# Tuning a minibinder against a DUF1365 protein

The target was a DUF1365 domain-containing protein from Hyphomicrobiales, possibly a single domain of it. Its site combined strands bearing basic and aromatic side chains with neighbouring loops and helices. The binder had 80 residues and two main helices.

Target sequence: MGYWPEHIIEGERLDLSHVEPFQLNCYVKNLDRTLCLDVVFSNHCFTEAFKEGEHAPALKIMDGSSPRAFDRRRYALSAHLPGLVRSLPGAAVWQTPTERNYMYFMALIDGSGRDYQMFFHLKKEKGSADLRLRVESAYSVERAGALIKSSTKVRFPVLCQKVFQNQLLRFHTKR

Starting binder: MSRANRSPAARRRAAVERRRLERKLDRPWSRIEHYLAQWAALGEDGVFTPAERRRLRAIRREIAKYFGRSDRIDERIDEL

The two are predicted to dock like this:
Amino acid sequence: MGYWPEHIIEGERLDLSHVEPFQLNCYVKNLDRTLCLDVVFSNHCFTEAFKEGEHAPALKIMDGSSPRAFDRRRYALSAHLPGLVRSLPGAAVWQTPTERNYMYFMALIDGSGRDYQMFFHLKKEKGSADLRLRVESAYSVERAGALIKSSTKVRFPVLCQKVFQNQLLRFHTKR
Amino acid sequence: MSRANRSPAARRRAAVERRRLERKLDRPWSRIEHYLAQWAALGEDGVFTPAERRRLRAIRREIAKYFGRSDRIDERIDEL
């Protein structure tokens, strides 16, 4: 349980057990192989940029080079992240229009028509896992249409195959 | 030298440094998140004016810049 430093928010210890790192298996048909992914989360999953005069000092998180502000809405929604990440092997995701190794997944989780966007970076791993998946941020959006229309949809196992074989990196450098 | 020959203490120091570098991704992602929000606000129906197309190109350039900074941090992580 030692990935996150202890954070005290308004006098209470913040529970981050749901966003501790874990491993995910993904079967890739074209390789006839199950790839092992190390999953890790960014503190952006429960914080936003700290803004002096806007955020109460009691919400400040000093983790890394810049102050962050604990965001109660992001934190509450982050409870969905382990399940969403575990659903990826059977899902399609969107590749950002910049043709990078960064993807996002959209889930409708409250029935209101607002989407939960989970942004992640997938890279080849050296060591015990085959790949590393970092969830870079996650938050709800009111409108996603322009981003979706600008993005390419891809099946997650196909993305894993391409990253494992270094095809996505070559695609990025040609642009 | 090699990762396979590390002492337990060297592995712990590498793990600590990896977490420190992962935390440094905060700044480029803060900028990327900012520009993705601006992108989502443009032309929700997918029809862009010439001014909006120019703005989108500027946003794409900024996102690409900060992805590049993120990639350099990832390269340092890979060397641990």

All structures and effects on binding described here were computed, and none was measured. Each candidate was compared with the baseline, the best design up to that point. Swaps always refer to the binder.

## 1. E33R+D71Y

Binder E33, in helix 1, formed a salt bridge with target R74 and rested against Y139. Binder D71, in helix 2, paired with target R100. Predicted affinity decreased sharply, and the candidate could not be placed reliably. Both swaps removed an acid facing an arginine, and R33 may have added repulsion.

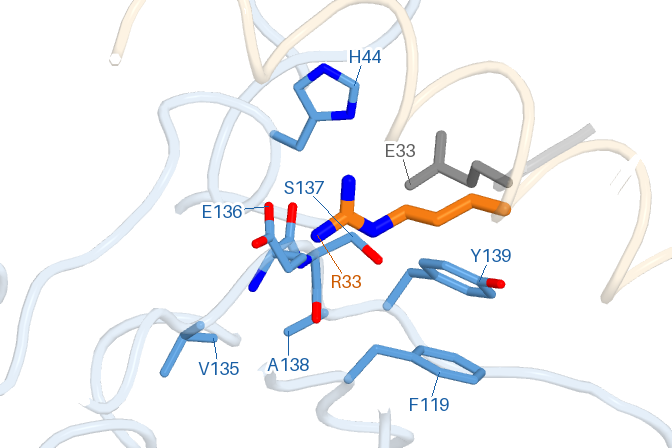
E33R, overlaid on the earlier pose near target H44, F119 and Y139, with the old side chain gray, the new one orange and target residues blue. Throughout, dashed lines are the polar contacts of just the one model drawn; the text counts only contacts that most of the models share.

## 2. L25E

L25, in helix 1, lay against target R134. The swap decreased predicted affinity and left the binding mode uncertain. An acid beside arginine looks attractive, but leucine's nonpolar contact with the arginine's carbon chain may have mattered more.

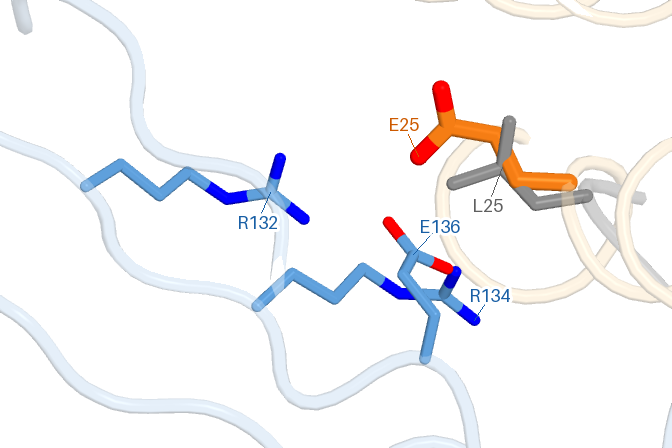
L25E beside target R132, R134 and E136.

## 3. A64I

A64, in helix 2, had no consistent target contact. Predicted affinity was essentially unchanged, so the baseline stayed. Isoleucine reached target T98, apparently too small an addition to matter.

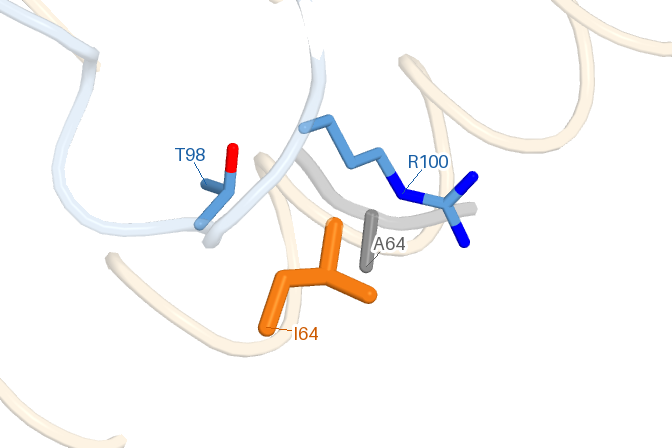
A64I beside target T98 and R100.

## 4. F67Y

F67, in helix 2, sat against target T98, R100 and Y102. Predicted affinity held steady, and the swap was not kept. Tyrosine hydrogen-bonded to target N101, but the Y102 contact and binder D74's salt bridge with K123 disappeared, perhaps offsetting the gain.

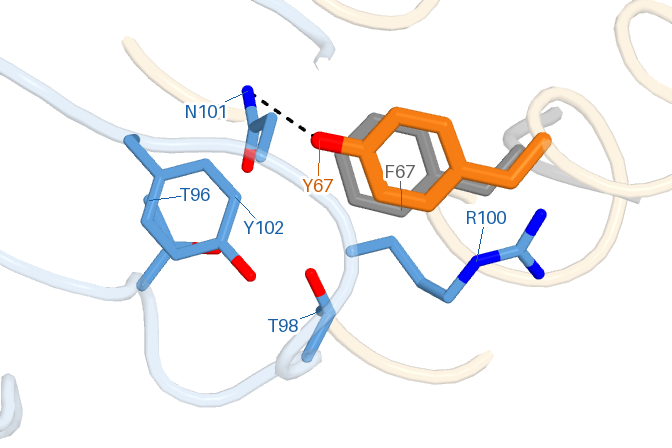
F67Y among target T98, R100, N101 and Y102.

## 5. G43N

G43, in the loop between the helices, only grazed target A146. Predicted affinity decreased, and no dependable pose emerged. Contacts do not explain this, though the loop may have needed glycine's backbone freedom.

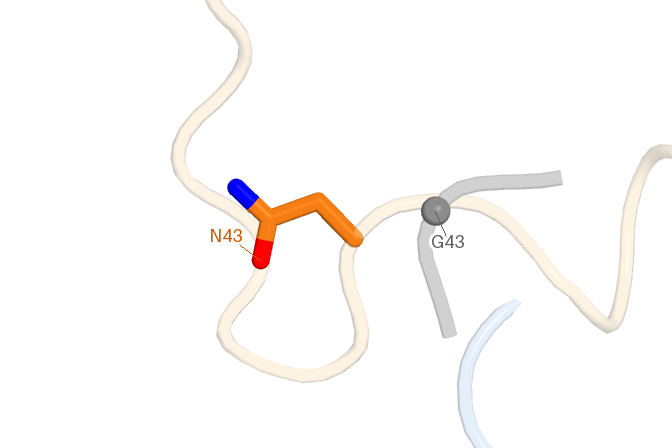
G43N, with no target residue close enough to draw.

## 6. E33W+D74F

Binder E33 paired with target R74, while binder D74, in helix 2, bonded to target H121 and K123. A large decrease in predicted affinity followed, with no trustworthy pose. The aromatic rings could not form either salt bridge and may also have crowded the interface.

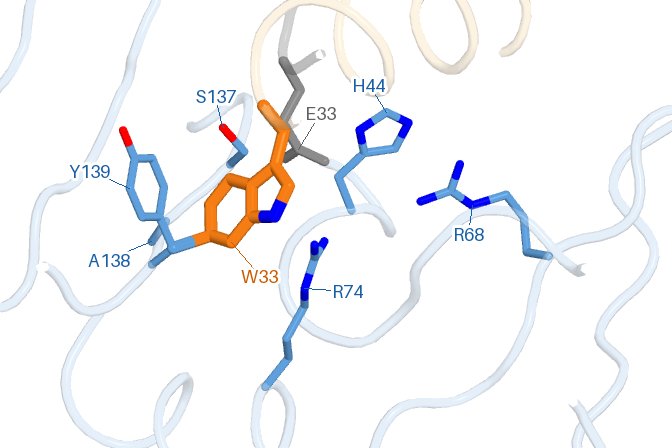
E33W near target H44, R68, R74 and Y139.

## 7. D26R+E44I

D26, in helix 1, made a backbone hydrogen bond with target H44, and binder E44, in the loop, leaned on target R143. Predicted affinity decreased steeply, and the binder's placement became unclear. Making the binder more positive near a basic surface was a plausible cause, but neither swap was tested alone.

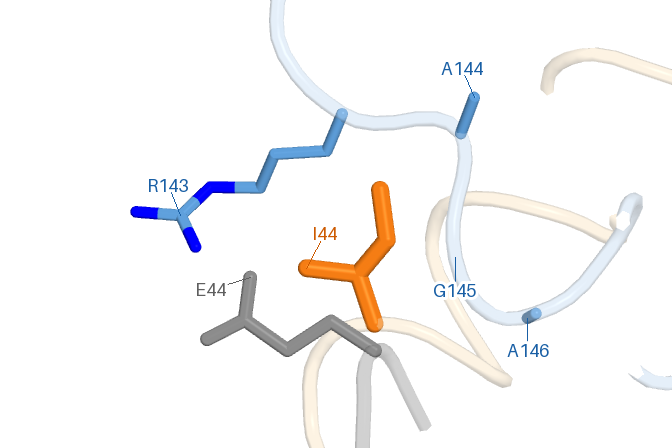
E44I, overlaid on the earlier pose near target R143 and A146.

## 8. R18M+D74N

R18, in helix 1, paired with target E125 but also pressed against the like-charged R132. Binder D74 bonded to target H121 and K123. Predicted affinity increased greatly, and this candidate became the baseline.

M18 kept the contact with R132, while N74 hydrogen-bonded to target Y102 and lay against H121. Binder E22 also gained a salt bridge with target R134. Relief of arginine–arginine repulsion may have outweighed the lost charge pairs, although the credit belongs to both swaps together.

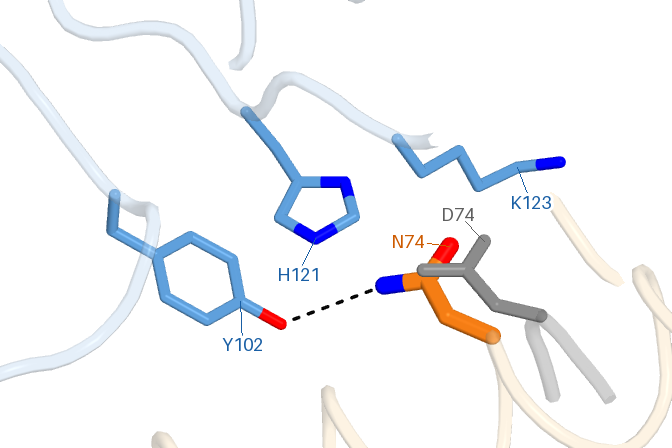
D74N beside target Y102, H121 and K123.

## 9. E33R+L36I

E33 now hydrogen-bonded to target H44 and S137 as well as pairing with R74. L36, in helix 1, nestled against target F119 and L147. Predicted affinity decreased heavily, without a credible pose. Charge reversal was again a suspect, but isoleucine's different branching could also have spoiled the nonpolar fit.

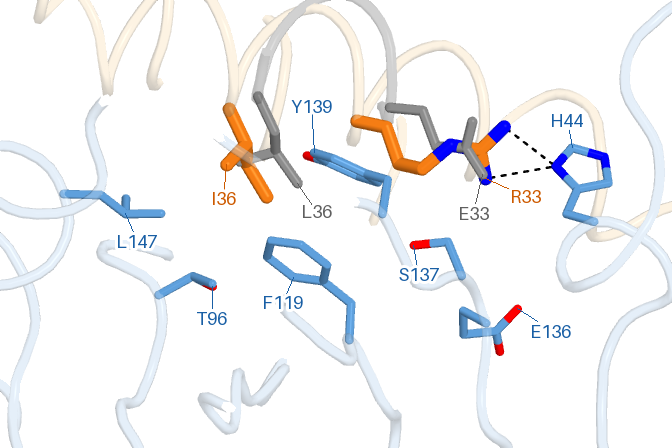
E33R+L36I near target H44, F119, Y139 and L147.

## 10. E33F+D78Y

E33 paired with target R74, and D78, late in helix 2, with target K123. The result was a large decrease in predicted affinity and an unresolved binding mode. Aromatic bulk was probably a poor substitute for charge pairing at one or both positions.

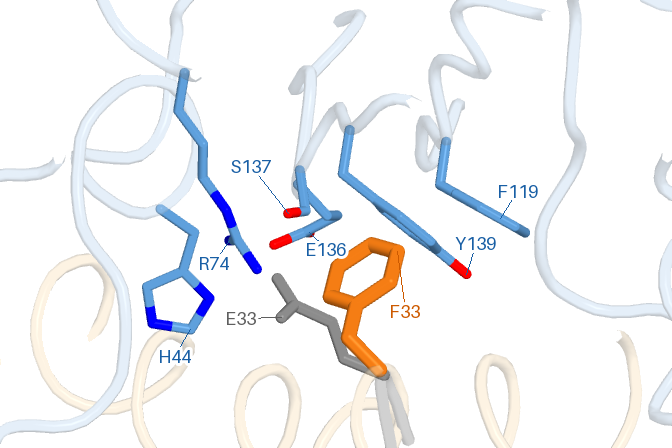
E33F near target R74, F119 and Y139.

## 11. E22Q+D78R

E22, in helix 1, bridged target R132 and R134, while D78 paired with K123. Predicted affinity decreased drastically, and no pose was convincing. Glutamine kept glutamate's shape without its charge, and R78 put a positive group near a lysine, so either could have hurt.

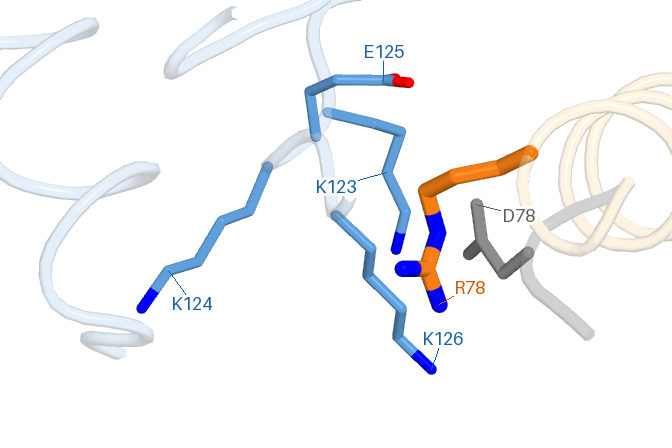
D78R near target K123, E125 and K126.

## 12. S30D

S30, in helix 1, hydrogen-bonded to target R68. Predicted affinity increased, and D30 joined the baseline. Aspartate formed a salt bridge with R68 and a hydrogen bond with H44, while binder D26 gained bonds to target S42 and N43. This lone swap suggested that a short acid suited the spot.

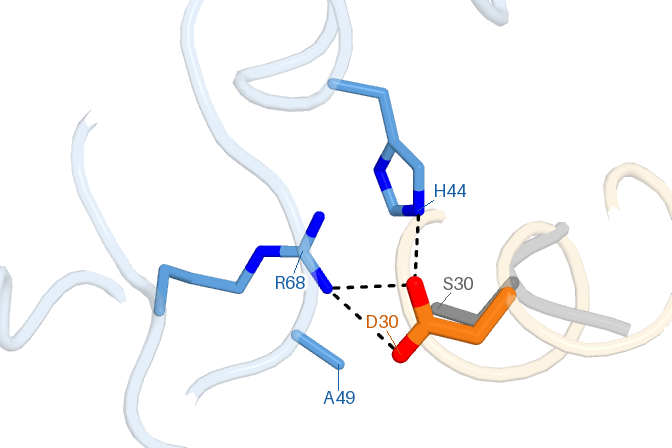
S30D beside target H44, A49 and R68.

## 13. E22L+D30S

E22 paired with target R132, and D30 bonded to H44 and R68. Predicted affinity decreased markedly. L22 kept the backbone bond to target R134 and touched Y3, but the salt bridge was gone, and S30 only brushed its neighbours. The loss exceeded the earlier gain from S30D, suggesting that E22L contributed too.

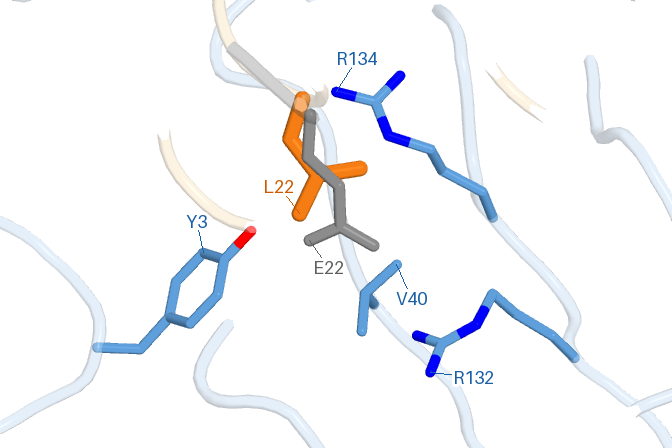
E22L near target Y3, R132 and R134.

## 14. R23M+D71G

R23, in helix 1, paired with target D63, and D71 with target R100. Predicted affinity hardly moved, and the baseline stood. The binder shifted, bringing M23 against target G64 and S65 and binder R6 against K126, while G71 scarcely reached R100. The new contacts may have compensated for the lost salt bridges.

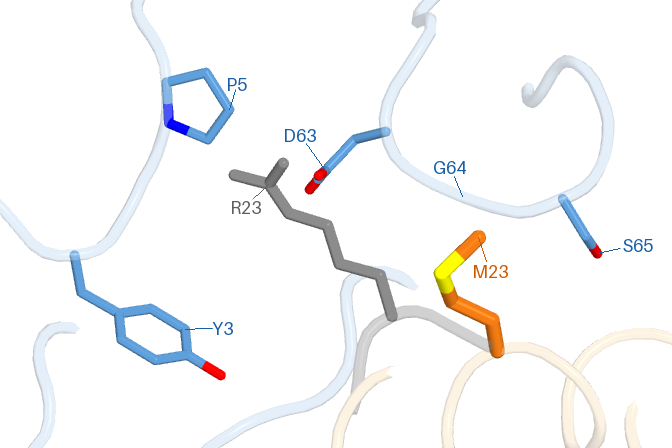
R23M near target D63, G64 and S65.

## 15. D30E+N74Q

D30 bonded to target H44 and R68, and N74 rested on H121 and K123. Lengthening both side chains decreased predicted affinity. E30 kept the R68 salt bridge but traded its H44 bond for one with S66, and Q74 touched only H121. The extra reach probably fitted less well at one or both positions.

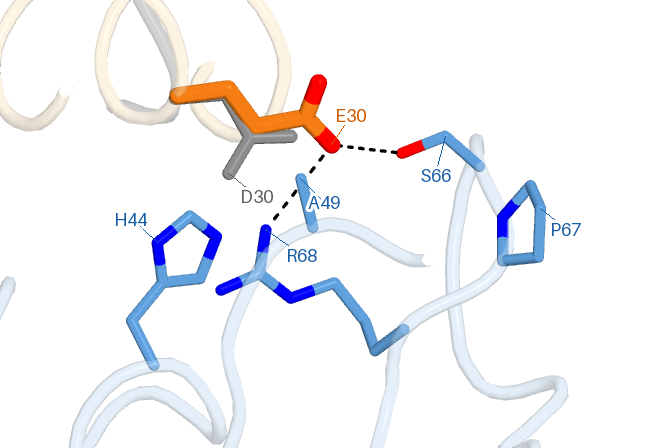
D30E near target H44, S66 and R68.

## 16. W29Y+A41M

W29, in helix 1, covered target H44, F119, E136 and S137 and hydrogen-bonded to E136. The backbone of A41, near that helix's end, bonded to target R143. Predicted affinity decreased severely, leaving the pose in doubt. Tyrosine may have underfilled the tryptophan's space, or methionine may have crowded its own.

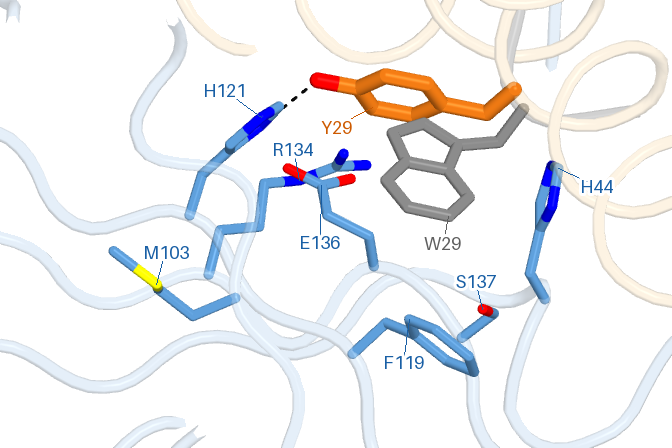
W29Y among target H44, F119, E136 and S137.

## 17. E62K+F67E

In helix 2, E62 had no lasting target contact, and F67 lay against target R100. Predicted affinity increased, and both swaps entered the baseline. E67 stayed against R100 and hydrogen-bonded to target T98 and N101, while K62 remained out of contact. The new bonds offer the simpler explanation, but an indirect effect of K62 cannot be excluded.

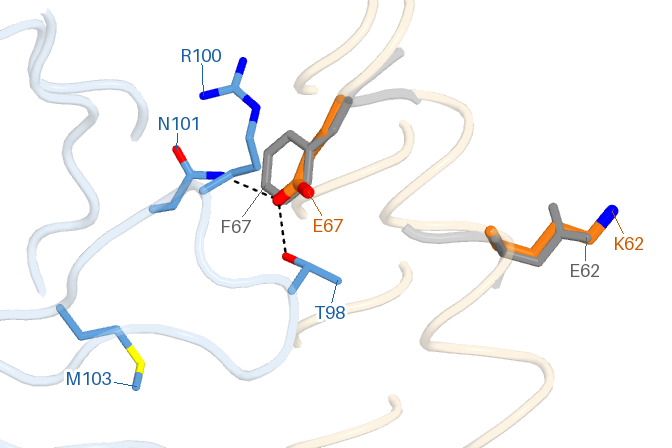
F67E+E62K, with target T98, R100 and N101.

## 18. R19N+E33V

R19, in helix 1, rested on target Y3, and E33 engaged R74, S137 and Y139. There was a large decrease in predicted affinity, so the baseline stayed. The binder shifted, N19 lost contact, and V33 settled against target M103, F119 and Y139. That nonpolar contact apparently could not make up for the lost interactions.

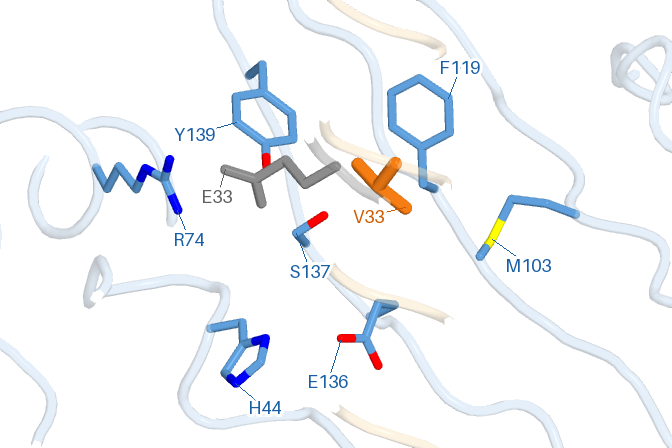
E33V near target R74, M103, F119 and Y139.

## The final design

The best design was candidate 17, carrying R18M+S30D+E62K+F67E+D74N. Its predicted affinity was far higher than the starting binder's, and its interface was modelled with confidence.

Final binder: MSRANRSPAARRRAAVEMRRLERKLDRPWDRIEHYLAQWAALGEDGVFTPAERRRLRAIRRKIAKYEGRSDRINERIDEL

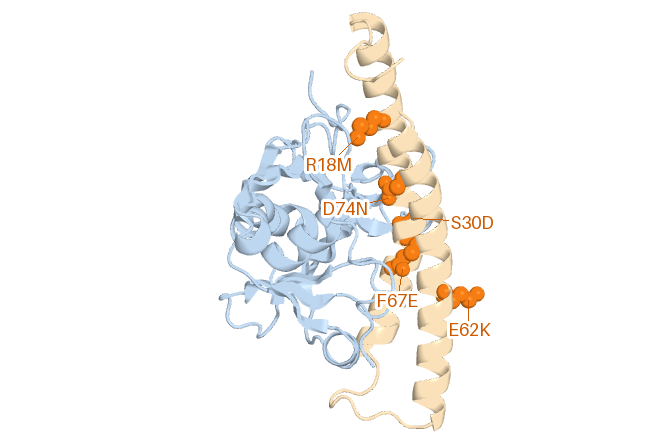
The final complex, with the target pale blue, the binder pale orange and the changed side chains as orange spheres.

## What this target wants

The predictions favored acids on helix 1 facing the target's arginines: binder E22 at R132, D30 at R68 and E33 at R74. Only D30's benefit was isolated. Every candidate that replaced E22 or E33 had much lower predicted affinity, though each carried a second swap.

Nonpolar contact came from binder L25 on target R134, W29 and L36 around F119, and W39 against P97 and L147, although W39 was never varied. Beside target R132, the predictions favored neutral M18, introduced together with N74.

On helix 2, the favored design placed E67 by target T98 and N101, with N74 and D78 near K123. Positions 23, 64 and 71 tolerated some change without a predicted gain.

The predictions argued against placing positive charge near the target's basic residues, replacing the interface acids with aromatics, lengthening D30 and N74 together, or giving up loop G43. They also showed that an acid beside an arginine is no automatic gain, since position 25 did better as leucine.